Fitting a nanobody to a helical site on an OmdA domain protein

The site on this OmdA domain containing protein posed a problem of mixed chemistry. Its helices placed nonpolar side chains beside charged ones, and while covering the former is generally favorable, covering a charge costs hydration energy that a partner must repay. All structures and binding changes described here were computed, not measured.

Target sequence: MLSGVEVLVADRAGWRGWLAQHHATEPAAWVILTKKGGTVTALSYEDAVLEALCFGWIDGQGRGRDAETTFIRFTPRGPKSKWSMSNVRRVALLEDEGLMTDAGRAVIEAAQADGRWDAAIAAD

Starting nanobody, numbered sequentially along the chain like the target: QVQLQESGGGLVQAGGSLRLSCAASGSVSSIAFMGWYRQAPGKQREFVAISILRITYYAGSVKGRFTISRDNAKNTVYLQMNSLEPEDTAVYYCNVNQDDRNYWGQGTQVTVSA

Here is the predicted structure of the unmutated complex.
């Protein structure tokens, strides 16, 4: 079983708050999201991905939780983590909104230094 | 349908400068993504510079020498190319992404002589 604390937050701001406090020290989080039609949390998958980008984290494996919810595992990006043009665009939008953090920028700077960022743009 | 018109290419000696322009027309809405790519003979197309809203990215080989800018009122993107080198010789293409669709110009030739 893959490690990670279980995280249930009310909404996007809650997830951002958790990341702000824990992104540098926790190795993983199993984030609880609501299946279609459910009301357990207002945190959407897309918003979870966006806030993860802000702190240099990435989504990974999903796992069922119960009838109304699922888990998505989030972890810090590793040094070999690939980037996509979609994520390059998301990062630019997050920067324009003032949401990116230095932790997220550090991970991006590493990808720029070793060519993974340029590869994401060229592949599009 | 978006149409792109590049201009400003030509022949220049090494160390010189050129300024490329690309105007978007047709069914144009608010364009977040505009950029420049290039292709030298026998090589794959590579990105040169992109602008996403206020954020810019440059290929490492042109950083510090080239500057992308845009005039949103005219739906036009520019590429100021300084300190040109023979290795910059290529066909330069304008690219726009609108509604998850990529549009490409016809290209403008830039030739840098030694």
């Amino acid at each position: 079983m893959l490690s990670g604390v279980e995280v249930l937050v009310a909404d996007r701001a809650g997830w951002r708050g958790w990341l702000a406090q824990h992104h540098a020290t926790e190795p993983a989080a199993w984030v609880i999201l609501t299946k279609k039609g459910g009301t357990v949390t207002a945190l959407s998958y897309e918003d979870a991905v966006l806030e993860a980008l802000c702190f240099g984290w990435i989504d990974g494996q999903g796992r069922g939780r119960d009838a109304e919810t699922t888990f998505i595992r989030f972890t810090p990006r590793g040094p070999k983590s690939k980037w996509s043009m979609s994520n390059v665009r998301r990062v630019a939008l997050l920067e324009d909104e003032g949401l990116m953090t230095d932790a997220g920028r550090a991970v991006i700077e590493a990808a720029q230094a070793d060519g993974r960022w340029d590869a994401a743009i060229a592949a599009d | 349908q978006v149409q792109l018109q590049e201009s400003g290419g030509g022949l220049v000696q090494a160390g010189g400068s050129l300024r490329l322009s690309c105007a978007a027309s047709g069914s144009v809405s608010s364009i977040a993504f505009m950029g420049w790519y290039r292709q030298a003979p026998g090589k794959q197309r590579e990105f040169v510079a992109i602008s996403i809203l206020r954020i810019t990215y440059y290929a490492g080989s042109v950083k510090g020498r080239f500057t992308i800018s845009r005039d949103n009122a005219k739906n036009t993107v520019y590429l100021q190319m300084n300190s040109l080198e023979p290795e910059d010789t290529a066909v330069y293409y304008c690219n726009v992404n609108q509604d998850d669709r990529n549009y490409w110009g016809q290209g403008t030739q830039v030739t840098v002589s030694a």

The starting binder, the first incumbent, made most of its contacts through CDR2, with help from framework residue F47. Each design was made from the incumbent and displaced it only if predicted to bind better.

The first design combined F33S, R54G and Y57R, and predicted affinity fell steeply. Binder F33 had grazed target R89, R54 had formed a salt bridge with target D96, and Y57 had rested on target V88, W117 and I121. The variant could not be placed reliably, and no single replacement could be blamed.

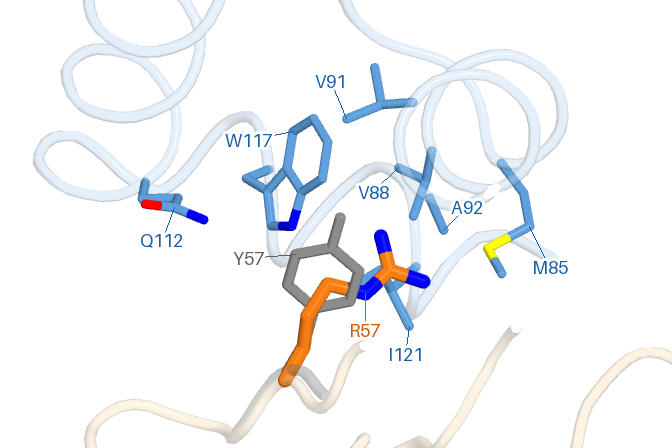
Y57R overlaid on the earlier pose, with the old side chain gray, the new one orange, and target residues including V88, W117 and I121 blue. Dashes in these pictures mark polar contacts in a single prediction; a bond that most other predictions lack is treated as absent in the text.

Following I50W, L53F and I55L, the modelled complex was far less stable. Binder I50 had lain against target I121, L53 against target L93 and D96, and I55 against target A92 and E95. No dependable binding arrangement remained. All the new side chains were nonpolar, so bulk or shape may have been the difficulty.

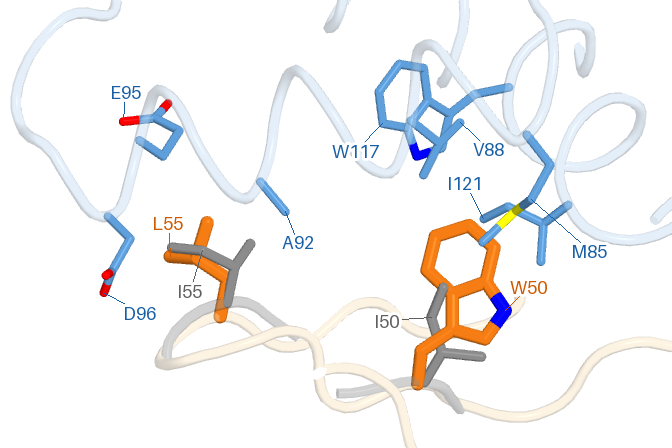
I50W and I55L overlaid on the earlier pose, near target A92, E95 and I121.

Y57E alone left the nanobody a much weaker predicted binder. The tyrosine ring had covered target V88, W117 and I121, whereas the glutamate variant had no convincing placement. A carboxylate was probably a poor match for this nonpolar patch, especially with target D118 nearby.

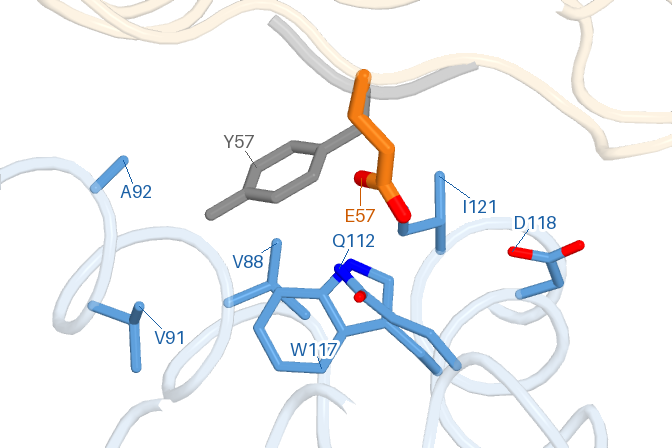
Y57E superimposed on the earlier pose, with target V88, W117, D118 and I121.

With R54N and I55L, computed affinity declined from the incumbent. Binder N54 hydrogen bonded to target D96 but lacked arginine's salt bridge, while L55 still met target A92 and E95. New contacts, from binder F33 to target V88 and binder N97 to target R89, did not compensate. Either the lost charge or the altered branching could have been responsible.

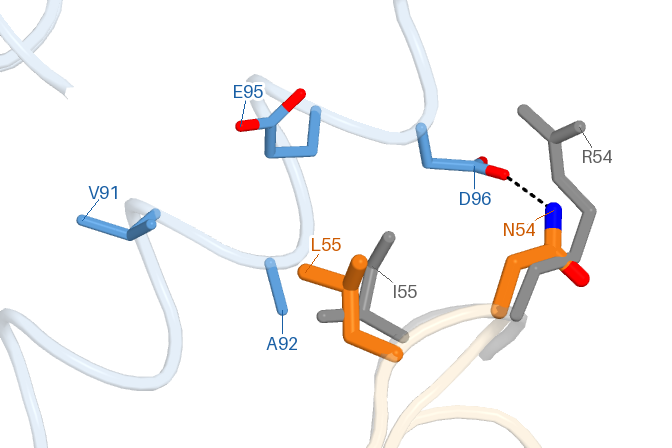
R54N and I55L beside target A92, E95 and D96.

After A32D and R54H, the complex was predicted to be more stable. Binder A32, in CDR1, had lacked a steady partner, but D32 formed a salt bridge with target R89. Binder H54 gave up the salt bridge to target D96 while still hydrogen bonding to it. The new charge pair was the likelier source of the gain, although both replacements entered the new incumbent together.

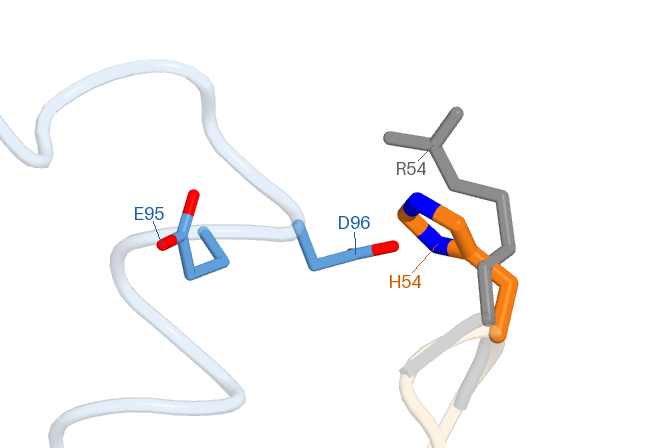
R54H beside target E95 and D96.

Y57H made the nanobody a far weaker binder in the prediction. Tyrosine's packing against target V88, W117 and I121 gave way to an uncertain pose. Histidine is aromatic but smaller and more polar, which suggested that a ring alone was insufficient.

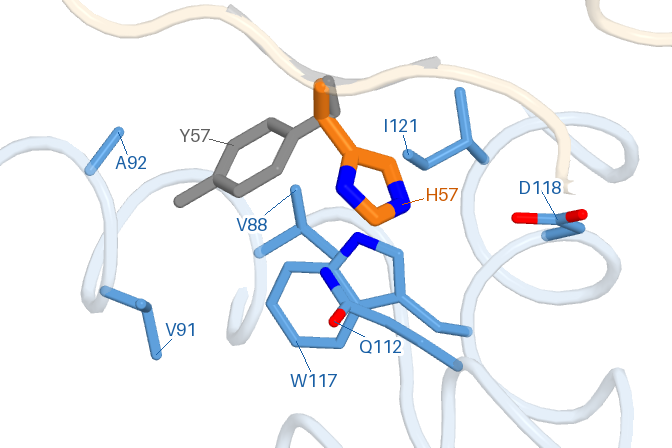
Y57H overlaid on the earlier pose, with target V88, W117 and I121.

For L53P, Y57E and D100N together, expected affinity dropped sharply. Binder L53 had touched target L93 and D96, and D100, in CDR3, had paired with target R89. No reliable complex emerged. Y57E had already been very damaging alone, so any cost of constraining the loop with proline or neutralizing D100 stayed hidden.

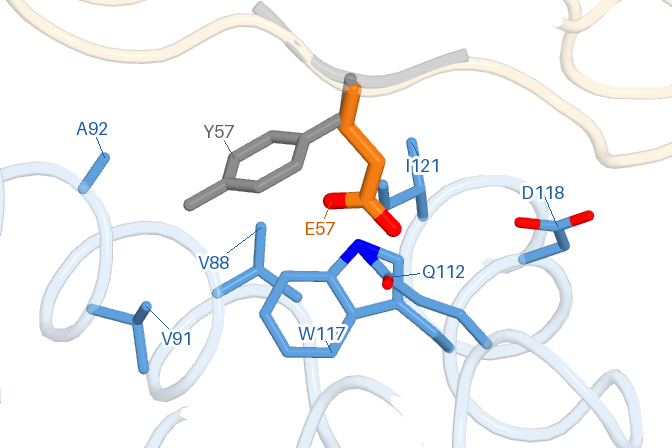
Y57E set onto the earlier pose, among target V88, W117, D118 and I121.

Following Y58R, the modelled complex was about equally stable, and the incumbent stayed. At binder position 58, tyrosine and arginine alike only brushed target D118. Bringing an opposite charge into the neighborhood did not by itself create a salt bridge.

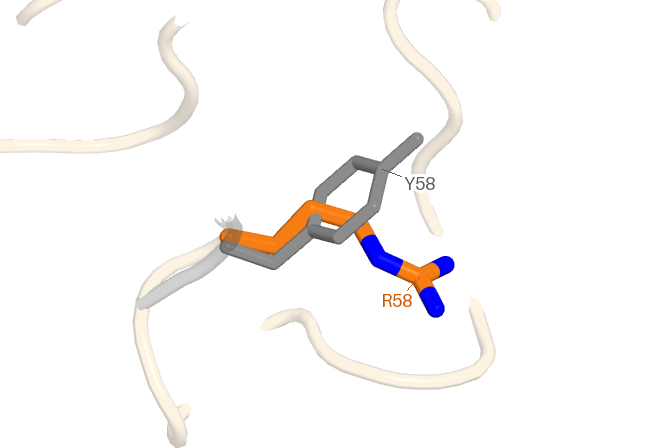
Y58R, with no target residue close enough to be drawn.

D32G left a weaker predicted binder. The salt bridge to target R89 disappeared, and glycine made no lasting contact in its place. This single replacement supported the value of binder D32, although glycine's extra flexibility may also have contributed to the loss.

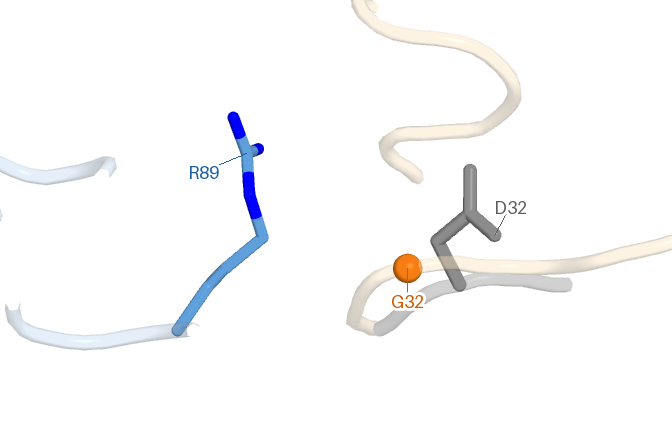
D32G beside target R89.

Computed affinity for Y57L fell far below the incumbent's. Tyrosine had covered target V88, W117 and I121, but the leucine variant could not be positioned with confidence. Hydrophobicity alone seemed inadequate, perhaps because a branched chain lacks the broad, flat face of a ring.

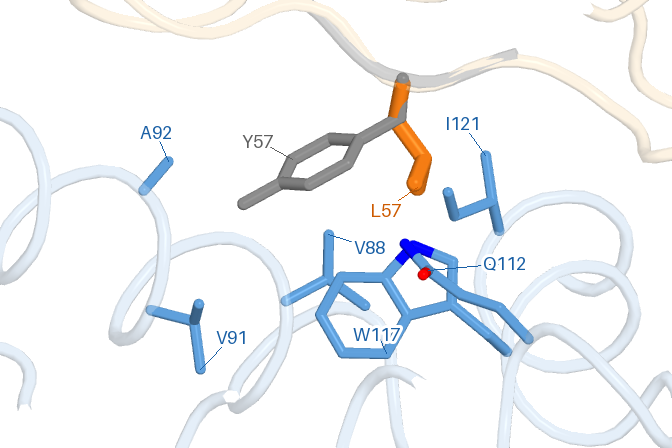
Y57L superimposed on the earlier pose, near target V88, W117 and I121.

After L53K, the predicted stability of the complex was about the same, and leucine was kept. Binder K53 lay against target L93 and D96 just as L53 had. Lysine's methylene groups probably stood in for leucine, and its charge formed no salt bridge.

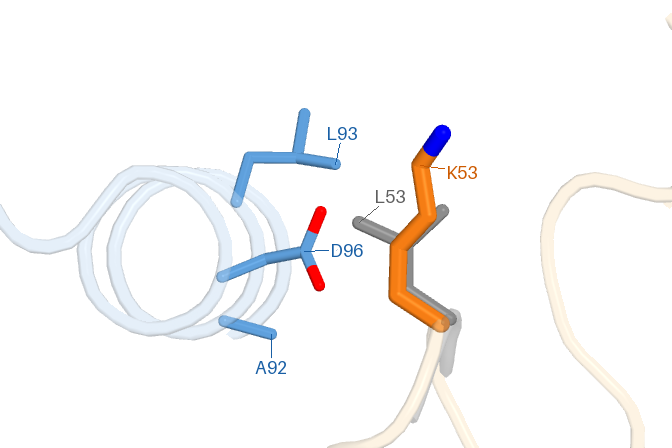
L53K beside target A92, L93 and D96.

Y57W made the nanobody a stronger predicted binder and was carried into the incumbent. Binder W57 retained target V88 and W117, gave up I121, and reached V91 and A92. The larger indole appeared to cover the nonpolar helix face more fully, consistent with the poor results for smaller or charged side chains.

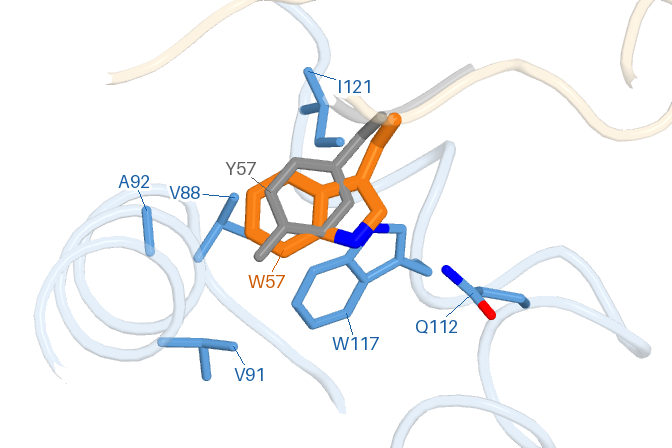
Y57W among target V88, V91, A92, W117 and I121.

With I50T, I55L and Y58D, modelled affinity declined greatly. Binder I50 had contacted target I121, I55 had met target A92 and E95, and Y58 had skimmed target D118. The variant's pose was uncertain. Lost nonpolar surface, changed branching and repulsion between aspartates were all plausible causes that could not be separated.

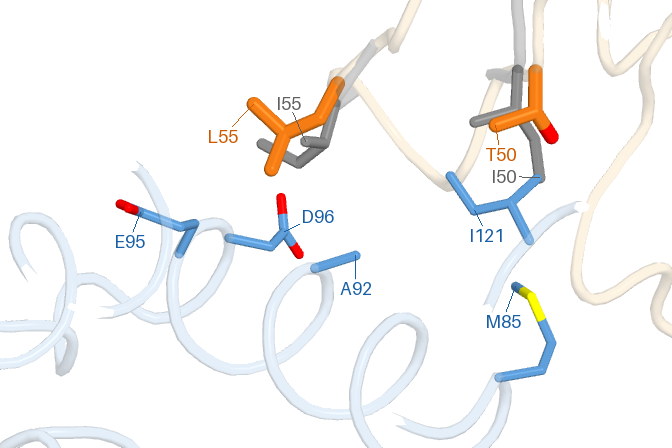
I50T and I55L with target A92, E95 and I121.

Following D32A, I52F and W57F, the computed complex was much less stable. These replacements removed a charge partner of target R89, enlarged a side chain lying against target R89 and A92, and shrank the ring over target V88, V91, A92 and W117. No trustworthy pose resulted, and neither phenylalanine could be judged by itself.

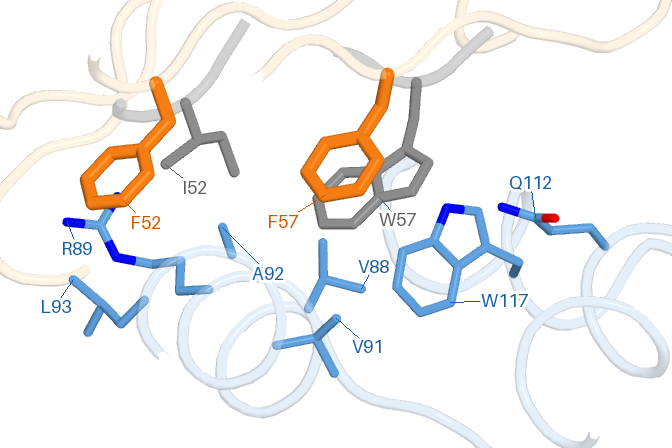
I52F and W57F with target V88, R89, A92 and W117.

L53S left the nanobody with weaker predicted binding. In this incumbent, binder L53 leaned on target D96, and serine exchanged that packing for a hydrogen bond to the same residue. Since lysine had been tolerated, carbon surface seemed more useful here than a hydrogen bond that water could also supply.

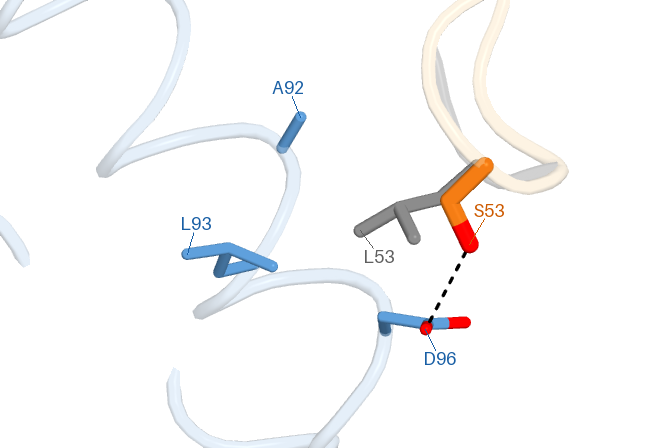
L53S beside target A92, L93 and D96.

Expected affinity for I52M, L53I and Y58E was far lower than the incumbent's. Binder I52 had fitted against target R89 and A92, L53 against target D96, and Y58 had lain at the edge of target D118. Without a credible new pose, disturbed packing and charge repulsion both remained conjectures.

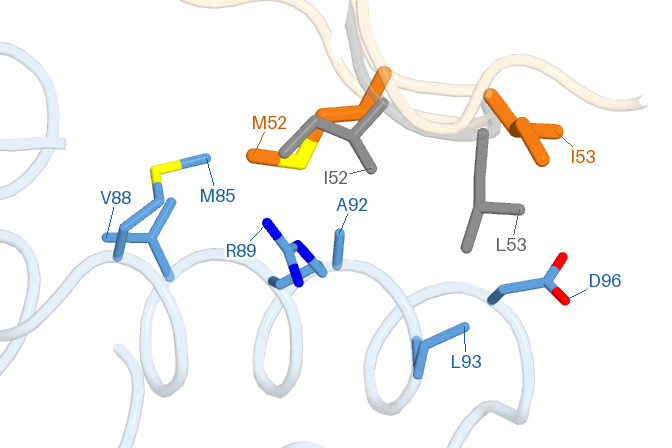
I52M and L53I near target R89, A92, L93 and D96.

After N102S, the modelled complex was about as stable as before, and the replacement was not kept. Binder N102, in CDR3, had only glanced off target D124, and serine had no steady contact. Apparently there was little to lose.

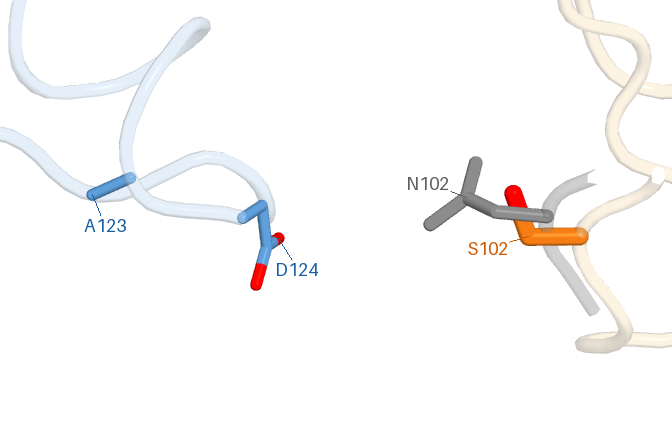
N102S near target A123 and D124.

Y58R, now tried alongside W57, left a roughly equivalent predicted binder. Both side chains again scarcely reached target D118, so the neighboring tryptophan had not drawn this position into the interface. The incumbent was unchanged.

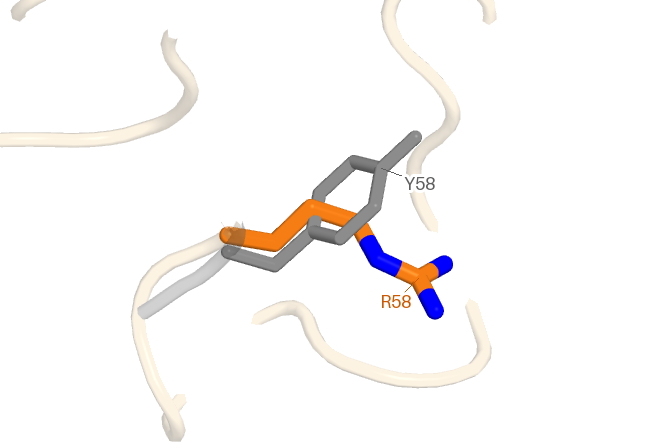
Y58R, with no target residue within drawing distance.

With V28I, H54R and Y58A, predicted affinity improved, and all three were adopted. Binder R54 kept histidine's packing against target D96 and restored the salt bridge and the hydrogen bond to its backbone. Binder position 28 had no steady contact before or after, and position 58 remained marginal to target D118. The contacts pointed to arginine, though its effect was not isolated.

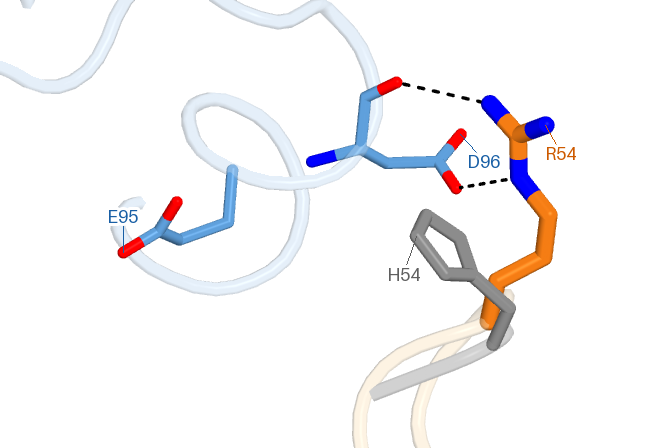
H54R beside target E95 and D96.

This incumbent was the best design overall, with a confidently modelled interface and far better predicted binding than the start. Because position 54 had returned to arginine, its net replacements were V28I, A32D, Y57W and Y58A.

Final sequence: QVQLQESGGGLVQAGGSLRLSCAASGSISSIDFMGWYRQAPGKQREFVAISILRITWAAGSVKGRFTISRDNAKNTVYLQMNSLEPEDTAVYYCNVNQDDRNYWGQGTQVTVSA

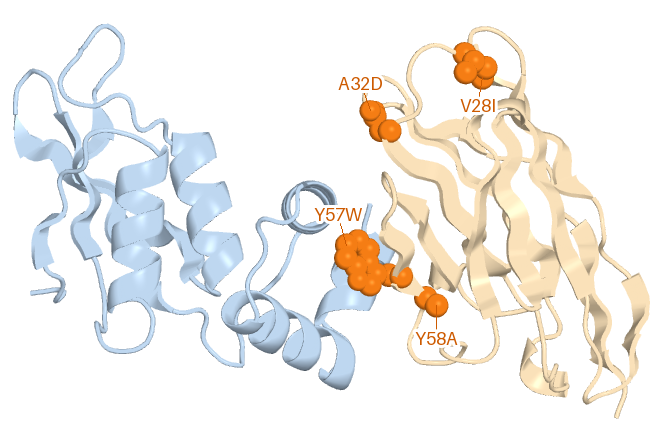
The whole final complex, with the target pale blue, the binder pale orange, and side chains that differ from the start as orange spheres.

Against this target, the predictions favored a nonpolar center bordered by matched charges. The clearest preference was for a large aromatic side chain at binder position 57, ideally tryptophan, over target V88, V91, A92 and W117. Around it, binder F47 and I50 covered target I121, I52 and I55 flanked target A92, and F33 met target M85 and R89, though none was varied alone. Binder position 53 favored enough hydrocarbon to pack, whether from leucine or lysine.

At the border, the favored design offered aspartates at binder positions 32 and 100 to target R89, and arginine at 54 to target D96, with the most direct evidence for D32. Binder Y37, G60 and N102 added hydrogen bonds to the target's I121 backbone, D118 and D124, respectively, although position 102, like 58, tolerated change. The predictions argued against smaller or charged side chains at binder position 57, serine at 53, and loss of the acid at 32. They also counselled caution over reshaping binder isoleucines 50, 52 and 55 or placing an acid at 58, changes seen only in combinations that fared poorly.